The starting design is an antibody Fv modelled against beta-L-arabinobiosidase (HypBA2) from Bifidobacterium longum subsp. longum.

Target sequence: TNVDSASKSTTNVAKDADVTGTTYAEKDTNYPAKNAVDGKTVMESFWGTKGSENKTDTLNIKFKDGKQKIDDIRLYFYQSSSSQTISGYAEPANYKLEYQKDDGTWAPIADQVRTPNYAGANYNRIQFTPVETTTIRVTFTPQAGMAVGVKEIEAYNT

Starting design: VH: QVQLVQSGAEVKKPGASVKVSCKAFGYTFTGHGLHWVRQAPGQGLEWVGWINPNSGDTNYAQKFQGRVTMTRDTSISTAYMELSRLRSDDTAVYYCARVRWGYDAFDIWGQGTMVTVSS VL: DIQMTQSPSSVSASVGDRVTIACRASESISSYLNWYQQRPGKAPQLLIYAASRLQSGVPSRFSGSGSGTDFTLTINSLQPEDFATYYCQQSYYYPWTFGGGTKLEIK

Computed backbone of the complex, before any changes:
Amino acid sequence: TNVDSASKSTTNVAKDADVTGTTYAEKDTNYPAKNAVDGKTVMESFWGTKGSENKTDTLNIKFKDGKQKIDDIRLYFYQSSSSQTISGYAEPANYKLEYQKDDGTWAPIADQVRTPNYAGANYNRIQFTPVETTTIRVTFTPQAGMAVGVKEIEAYNT
Amino acid sequence: QVQLVQSGAEVKKPGASVKVSCKAFGYTFTGHGLHWVRQAPGQGLEWVGWINPNSGDTNYAQKFQGRVTMTRDTSISTAYMELSRLRSDDTAVYYCARVRWGYDAFDIWGQGTMVTVSS
Amino acid sequence: DIQMTQSPSSVSASVGDRVTIACRASESISSYLNWYQQRPGKAPQLLIYAASRLQSGVPSRFSGSGSGTDFTLTINSLQPEDFATYYCQQSYYYPWTFGGGTKLEIK
Repeated sequence: TNVDSASKSTTNVAKDADVTGTTYAEKDTNYPAKNAVDGKTVMESFWGTKGSENKTDTLNIKFKDGKQKIDDIRLYFYQSSSSQTISGYAEPANYKLEYQKDDGTWAPIADQVRTPNYAGANYNRIQFTPVETTTIRVTFTPQAGMAVGVKEIEAYNT
Repeated sequence: QVQLVQSGAEVKKPGASVKVSCKAFGYTFTGHGLHWVRQAPGQGLEWVGWINPNSGDTNYAQKFQGRVTMTRDTSISTAYMELSRLRSDDTAVYYCARVRWGYDAFDIWGQGTMVTVSS
Repeated sequence: DIQMTQSPSSVSASVGDRVTIACRASESISSYLNWYQQRPGKAPQLLIYAASRLQSGVPSRFSGSGSGTDFTLTINSLQPEDFATYYCQQSYYYPWTFGGGTKLEIK
């Protein structure tokens, strides 16, 4: 796949990514990790961490077309206040964005500009100094007593 | 100039409560997490908890759960930490600190507020 | 809770020396390790964030390295104003926890 500037603003490279390595969703048959990369931001298509005993859970996103240049991530959270039948979900208290380096180790994504700065209730846009990587991961710390639901994560070269 | 300015020193008896203020200058108060860290005399640093100044949501270290309350007044860009049922081992300097998002580091600290608990 | 073990607890060194301070986490914290300097009677100040990134305004003689569980702060040419206590701190898991500190004394 060509990663030049001509394809930047229109291609979500996270769509249909390999989510193997996601810490909880492999165990939850109701809200699996693939829902976070299926291109849908509707309420009931989300990766959910309800029932997890982990202090944090990590969504792992390996791009299906290999190494990509990205500078723009969009995160969409599920909130239970938007549904009478699905309880216990709120935006995370914190989220950490990392990319995988060529040597297989992980680094925080540099120079992040977050809109909003805190984890916003629904839509979050994170712009950063471009990285070239095959894989990103996002680690979520839930609010006390709550679980995290991710409706979608998107990645762009803008 | 970005800074956090805290209220003055307090002397309290065991069983009382104390409320420390932390006023933010030079940045958008509601856009950054605000944490509280304490340091007993001659000791290291201990995290107390944090508040999201936009939503008012809080997270406390389990050690302080039930005794600490963190609040804020967004109209005056001020955060508060109230610690109740004080004991002598609560004697410490209490700092407020702003979090640098993305890396989660304390990039701005208040000057500290000494709270002394003695009979 | 993540235990942060810092060594040595104190060190005496001369102006111009290279000083190395170690910090070890009880489990992996990726690169979410910060270093602070605290001069006597003052609030801590951020030196290094994300294990190796230098905070704006901090002299280049300070550097950090490591990932996972083992981290190092290095001061390459010790200056008189570097006399202080240094703390490492992890921000990967709540509660955020600090190392026990390293007091640097100038000979």

The heavy chain sits against the target loop carrying Asn117 and Tyr118, while the light chain covers target Lys96, Glu98 and Pro108 and reaches Lys55 and Thr56. Numbering is sequential along each chain. Every structure and outcome here is computed, so the verdicts reflect predictions rather than measured affinities. Each step modifies the best design so far, called the template.

Heavy-chain Asp57 grazes target Gln143, and light-chain Tyr92 rests on target Lys96. What do Asp57Asn and Tyr92Trp do?

Prediction: Modelled affinity increases, and both mutations enter the template. Asn57 hydrogen-bonds to target Gln143, while Trp92 spreads across target Lys96, Glu98 and Thr139. The neutral amide, the broader ring or both could be responsible.

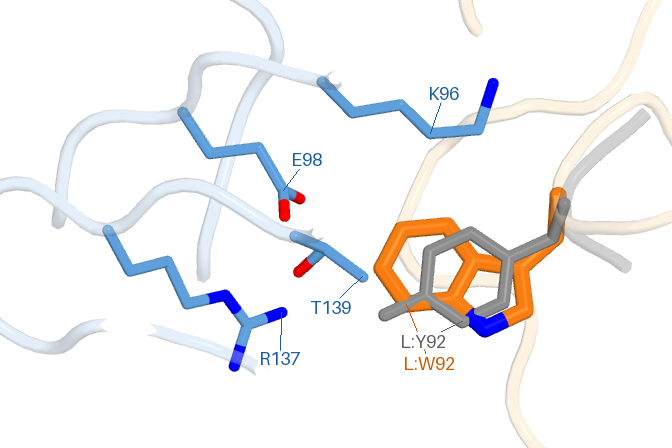
Light-chain Tyr92Trp, with the old side chain gray, the new one orange, and target Lys96, Glu98, Arg137 and Thr139 blue. Only one of the repeated predictions is pictured each time, with dashes for its possible hydrogen bonds; the description keeps to bonds found in a majority of the models.

Heavy-chain Asn54 hydrogen-bonds to target Tyr118, and heavy-chain Trp101 lies against target Asn117 and Tyr118. Light-chain Ser31 touches target Pro108, which light-chain Arg53 only brushes. What follows from heavy-chain Asn54Phe and Trp101His with light-chain Ser31Tyr and Arg53Gly?

Prediction: Computed affinity decreases sharply, and the template stays. The antibody cannot be placed reliably, so contacts cannot tell us which mutation is to blame.

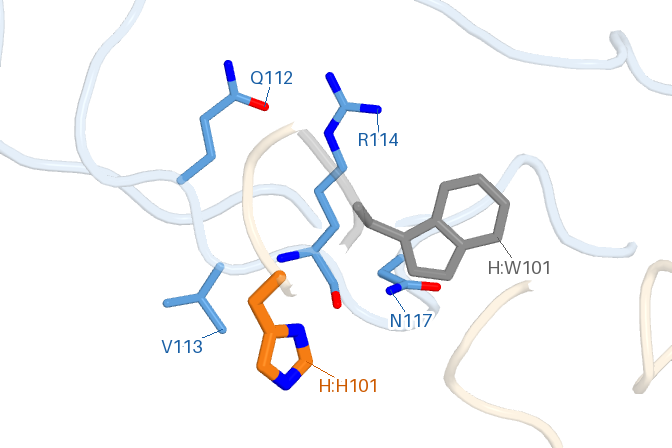
Heavy-chain Trp101His near target Gln112, Val113, Arg114 and Asn117, with the old binder overlaid on the new pose.

The next step combines heavy-chain Asn57Tyr and Trp101Thr with light-chain Ser30Lys. The outgoing residues contact target Gln143, the Asn117–Tyr118 pair and Glu98, respectively. How does the design fare?

Prediction: Expected affinity is about the same, so nothing is kept. Tyr57 meets target Ala93 and Gln143 and bonds to the Ala144 backbone. Thr101 touches only target Asn117, and Lys30 lacks serine's hydrogen bond to target Glu98. New heavy-chain hydrogen bonds to target Asn117 and Ile109 may help offset those losses.

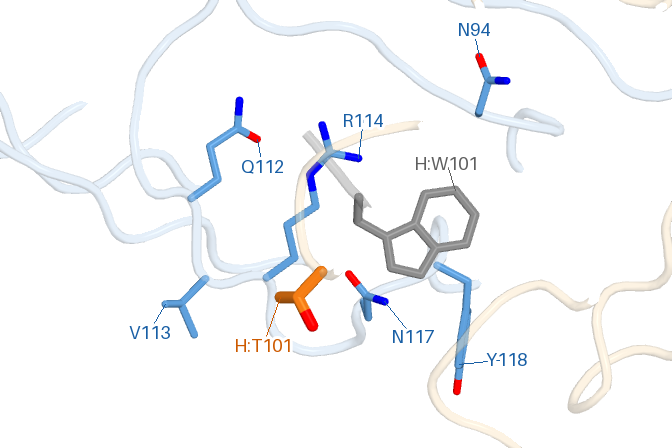
Heavy-chain Trp101Thr among target residues including Arg114, Asn117 and Tyr118.

Heavy-chain Gly33 and light-chain Trp96 make no lasting contact, whereas heavy-chain Asn57 and light-chain Tyr93 hydrogen-bond to target Gln143 and Lys55, respectively. What happens with Gly33Ala, Trp96Tyr, Asn57Asp and Tyr93Thr?

Prediction: The set is predicted to improve binding and becomes the template. The Ala33 backbone bonds to target Tyr118, and light-chain Trp92 and Tyr94 gain hydrogen bonds to target Lys96 and Asn94. Thr93 and Tyr96 make only glancing contact. The gains apparently outweigh placing Asp57 near the similarly charged target Glu91 and losing the salt bridge from heavy-chain Asp104 to target Lys96.

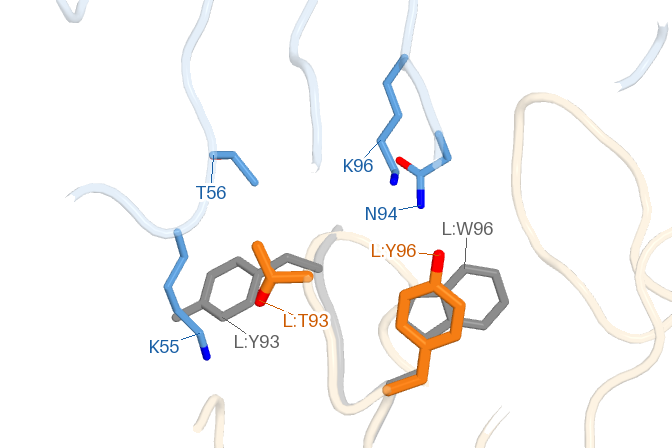
Light-chain Tyr93Thr and Trp96Tyr beside target Lys55, Thr56, Asn94 and Lys96.

What about heavy-chain Phe29Ile, Asn52Val, Asp57Tyr and Trp101Phe? Phe29 has no stable target partner, Asn52 touches target Tyr118, Asp57 sits near target Glu91, and Trp101 covers target Asn117 and Tyr118.

Prediction: These mutations are predicted to impair binding and are dropped. Tyr57 hydrogen-bonds to target Glu91, and Val52 still meets target Tyr118, but Phe101 and heavy-chain Asn54 both lose that tyrosine. Poorer enclosure of its ring is a plausible cause, although heavy-chain Ser55 now touches it.

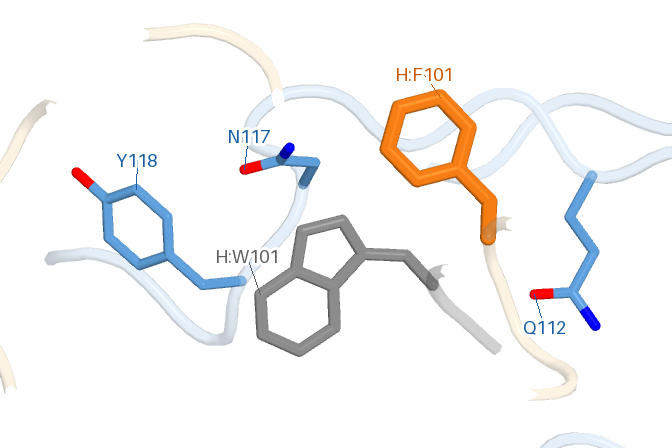
Heavy-chain Trp101Phe with target Gln112, Asn117 and Tyr118.

In the heavy chain, the Gly31 backbone bonds to target Asn117, Asp57 remains near target Glu91, and Arg100 holds no steady contact. Do Gly31Tyr, Asp57Asn and Arg100Tyr change things?

Prediction: Computed affinity holds level, and the template is unchanged. Asn57 regains target Gln143, and Tyr100 bonds to the target Gln112 backbone. However, Tyr31 only skims target Asn117, and light-chain Arg53 loses a salt bridge to target Asp111, so the effects may cancel.

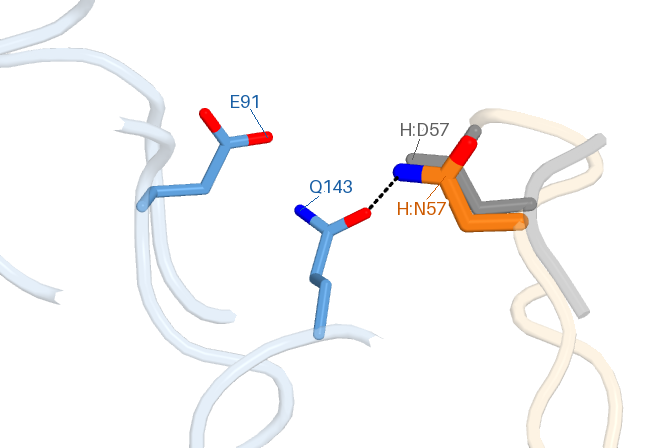
Heavy-chain Asp57Asn near target Glu91 and Gln143.

Heavy-chain Ala33 bonds through its backbone to target Tyr118. What if Ala33Ser accompanies heavy-chain Asp57Asn, which removes the charge beside target Glu91?

Prediction: There is little change in modelled affinity, and neither mutation is kept. Asn57 bonds to target Gln143, while Ser33 scarcely reaches target Tyr118. This looks like trading one hydrogen bond for another.

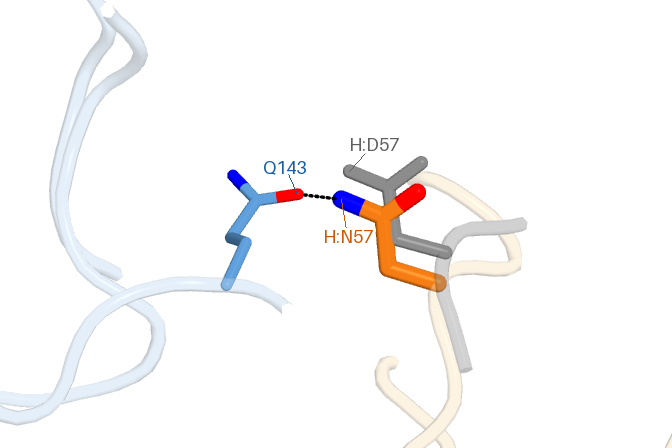
Heavy-chain Asp57Asn beside target Gln143.

Heavy-chain Val99 and Arg100 lack steady contacts, Trp101 leans on target Asn117 and Tyr118, and heavy-chain Gly102 brushes target Lys96, Gln112 and Arg114. What comes of Val99Ile, Arg100Trp, Trp101Tyr and Gly102Ala, plus heavy-chain Asp57Asn near target Glu91?

Prediction: Expected affinity increases slightly, and all five join the template. Tyr101 keeps tryptophan's partners and adds a backbone hydrogen bond to target Asn94. Ala102 settles against target Gln112, Asn57 bonds to target Gln143, and heavy-chain Asp104 recovers its salt bridge. Ile99 and Trp100 have no lasting contacts, so any contribution from them probably comes through loop shape.

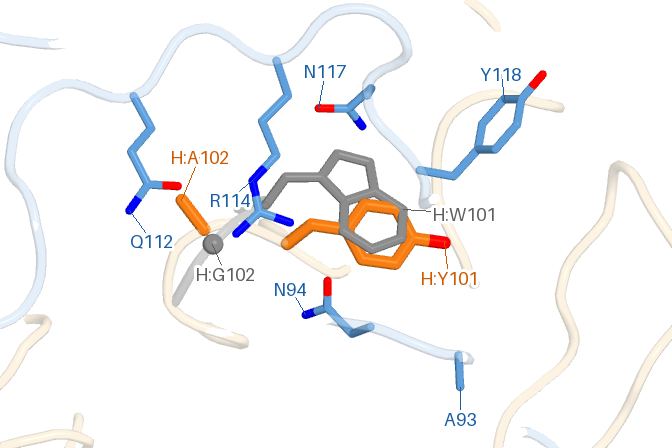
Heavy-chain Trp101Tyr and Gly102Ala among target residues including Asn94, Gln112, Asn117 and Tyr118.

How does the template take heavy-chain His32Tyr, Ala33Trp and Tyr101His? His32 hydrogen-bonds to target Asn117, Ala33 now has no steady partner, and Tyr101 spans target Asn94, Asn117 and Tyr118.

Prediction: Modelled affinity stays about where it was, and so does the template. Tyr32 rests against target Asn117, Trp33 reaches target Ala93 and Tyr118, and His101 retains target Asn117 and Tyr118. The added aromatic contact may only compensate for lost hydrogen bonds to target Asn94 and Asn117.

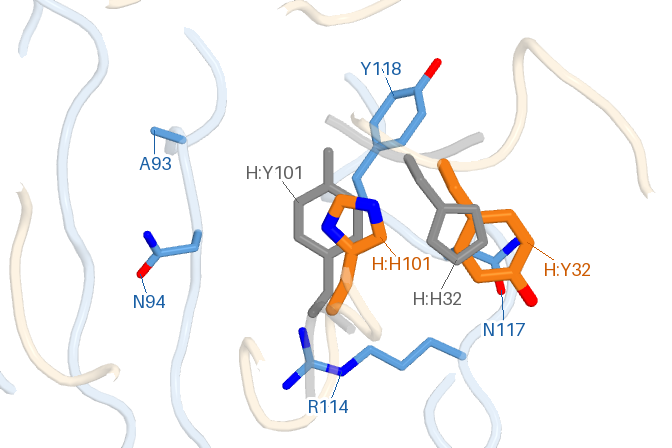
Heavy-chain Tyr101His and His32Tyr near target Ala93, Asn94, Arg114, Asn117 and Tyr118.

Suppose heavy-chain His32Tyr and Tyr101His, both beside target Asn117, come with light-chain Thr93Ile, whose threonine just grazes target Thr56. What then?

Prediction: Binding is predicted to be essentially unchanged, and the set is left behind. Ile93 lies against target Lys55 and Thr56, but light-chain Asp1 and Tyr94 lose polar contacts with that lysine. His101 again gives up target Asn94, so gains and losses seem to balance.

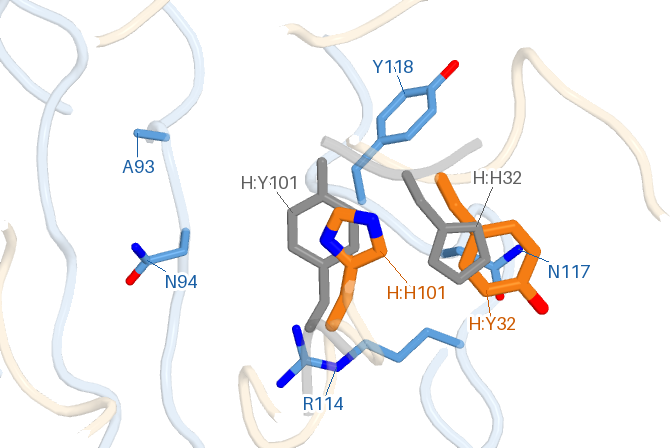
Heavy-chain Tyr101His and His32Tyr, with target residues including Asn94, Asn117 and Tyr118.

Heavy-chain Ile99 makes no stable contact, while Tyr101 engages target Asn94, Asn117 and Tyr118. What is the effect of Ile99Val with Tyr101Asn?

Prediction: The pair is predicted to impair binding severely and is discarded. Neither new residue holds on to the target. Earlier templates carry Val99, making the lost ring the likelier cause. Small size alone is an incomplete explanation, since Thr101 is tolerated in an earlier combination where it still touches target Asn117.

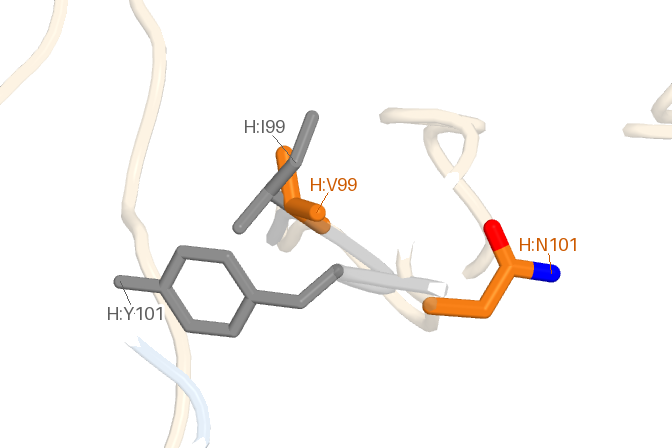
Heavy-chain Tyr101Asn and Ile99Val, with the old binder overlaid on the new pose and no target residue near enough to draw.

Another step joins heavy-chain Gly31Ser, His32Tyr, Ala33Phe and Tyr101His with light-chain Thr93Tyr. Gly31 skims the target's Asn117–Tyr118 loop, His32 and Tyr101 engage it, Ala33 lacks a steady contact, and Thr93 brushes target Thr56. Where does this lead?

Prediction: Computed affinity increases slightly, making this the template. Phe33 meets target Tyr118, Tyr32 meets target Asn117, and His101 touches both while its backbone bonds to target Arg114. Ser31 remains peripheral, and Tyr93 covers target Lys55, Thr56 and Thr141. Broader ring contact from both chains may outweigh the loss of salt bridges to target Lys55 and Lys96, though no mutation can be credited alone.

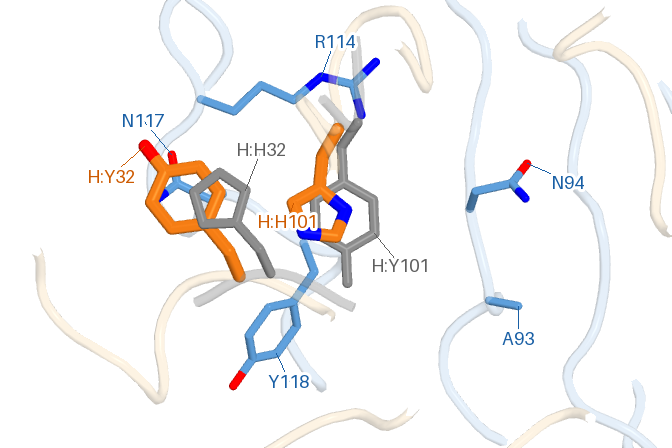
Heavy-chain Tyr101His and His32Tyr alongside target Ala93, Asn94, Arg114, Asn117 and Tyr118.

Heavy-chain Ser55 has no regular partner, and light-chain Tyr93 lies across target Lys55, Thr56 and Thr141. How do Ser55Arg and Tyr93Thr compare with the template?

Prediction: Expected affinity is much the same, so neither carries forward. Arg55 forms a salt bridge with target Glu91, and the bridges to target Lys55 and Lys96 return. These may make up for Thr93 retaining only a faint touch on target Thr56.

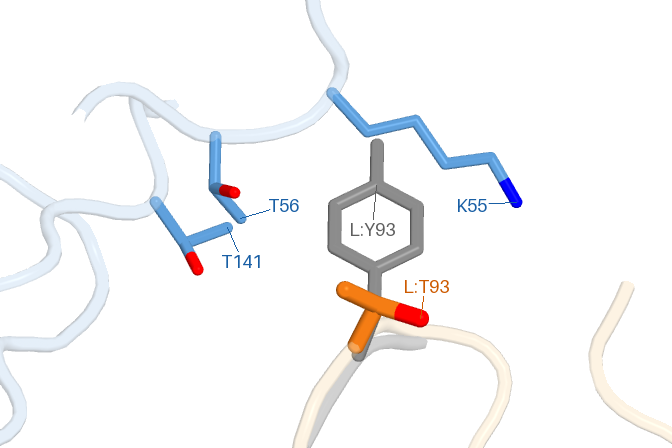
Light-chain Tyr93Thr beside target Lys55, Thr56 and Thr141.

And if light-chain Tyr93Thr, at that same patch, is paired with heavy-chain Ile99Met, at a position without steady target contact?

Prediction: Modelled affinity decreases, and the template stands. Met99 hardly reaches target Asn117, Thr93 again covers little, and the light chain loses hydrogen bonds to target Asn94 and Lys96. Removing the ring may cost more without heavy-chain Arg55, or methionine may unsettle its loop.

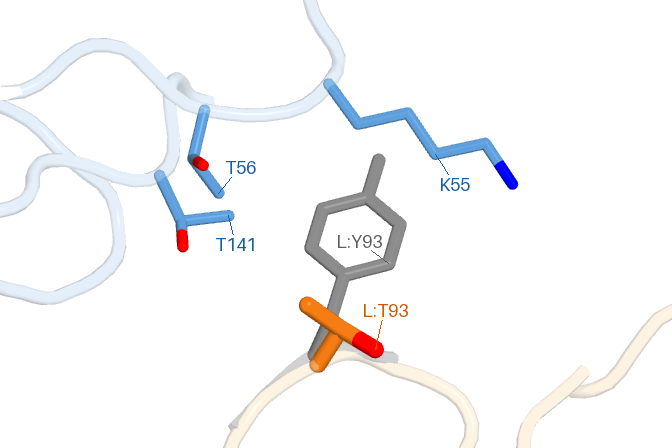
Light-chain Tyr93Thr with target Lys55, Thr56 and Thr141.

Light-chain Ser30 hydrogen-bonds to target Glu98, and light-chain Ser31 sits against target Pro108. What do Ser30Lys and Ser31Ile bring?

Prediction: They are predicted to impair binding greatly and are not kept. No reliable pose emerges to explain why. Lys30 appears earlier in a neutral combination, whereas both steps that enlarge Ser31 lose the pose, hinting at limited room beside target Pro108.

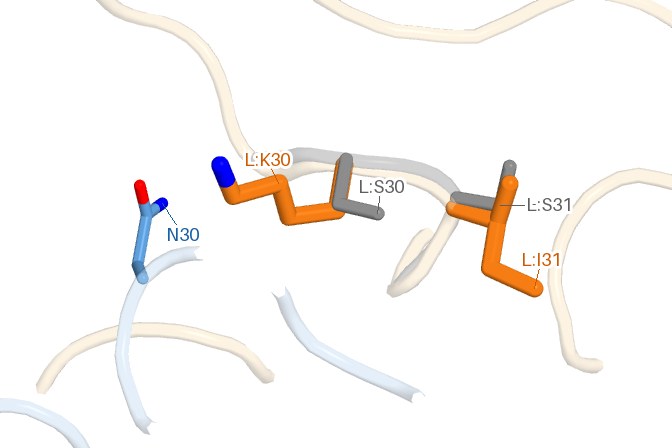
Light-chain Ser30Lys and Ser31Ile with target Asn30, the old binder overlaid on the new pose.

The best design overall is the template from the step that introduces heavy-chain Phe33, and its predicted affinity is far above the start's. It carries heavy-chain Gly31Ser, His32Tyr, Gly33Phe, Asp57Asn, Val99Ile, Arg100Trp, Trp101His and Gly102Ala, plus light-chain Tyr92Trp and Trp96Tyr.

Final design: VH: QVQLVQSGAEVKKPGASVKVSCKAFGYTFTSYFLHWVRQAPGQGLEWVGWINPNSGNTNYAQKFQGRVTMTRDTSISTAYMELSRLRSDDTAVYYCARIWHAYDAFDIWGQGTMVTVSS VL: DIQMTQSPSSVSASVGDRVTIACRASESISSYLNWYQQRPGKAPQLLIYAASRLQSGVPSRFSGSGSGTDFTLTINSLQPEDFATYYCQQSWYYPYTFGGGTKLEIK

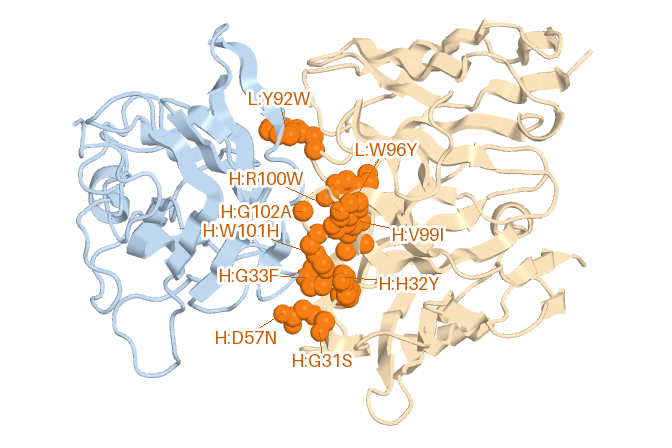
The final complex, with the target pale blue, the binder pale orange and side chains that differ from the start as orange spheres.

For this target, the predictions favor rings around its Asn117 and Tyr118, supplied by heavy-chain Tyr32, Phe33 and His101, with tyrosine also serving at 101. Nearby, small heavy-chain Ala102 fits against target Gln112 and Arg114, and heavy-chain Tyr103 hydrogen-bonds to the target backbone. Neutral heavy-chain Asn57 suits target Gln143, although that bond does not guarantee a gain.

On the light chain, they favor aromatic Tyr32 and Trp92 over target Lys96, Tyr93 and Tyr94 beside target Thr141, and small serines at positions 30 and 31 facing target Glu98 and Pro108. They caution against bulk at light-chain 31 and against a heavy-chain 101 residue that loses contact with the target loop. Because every step changes several residues, these preferences are inferred from combinations and may depend on their neighbors.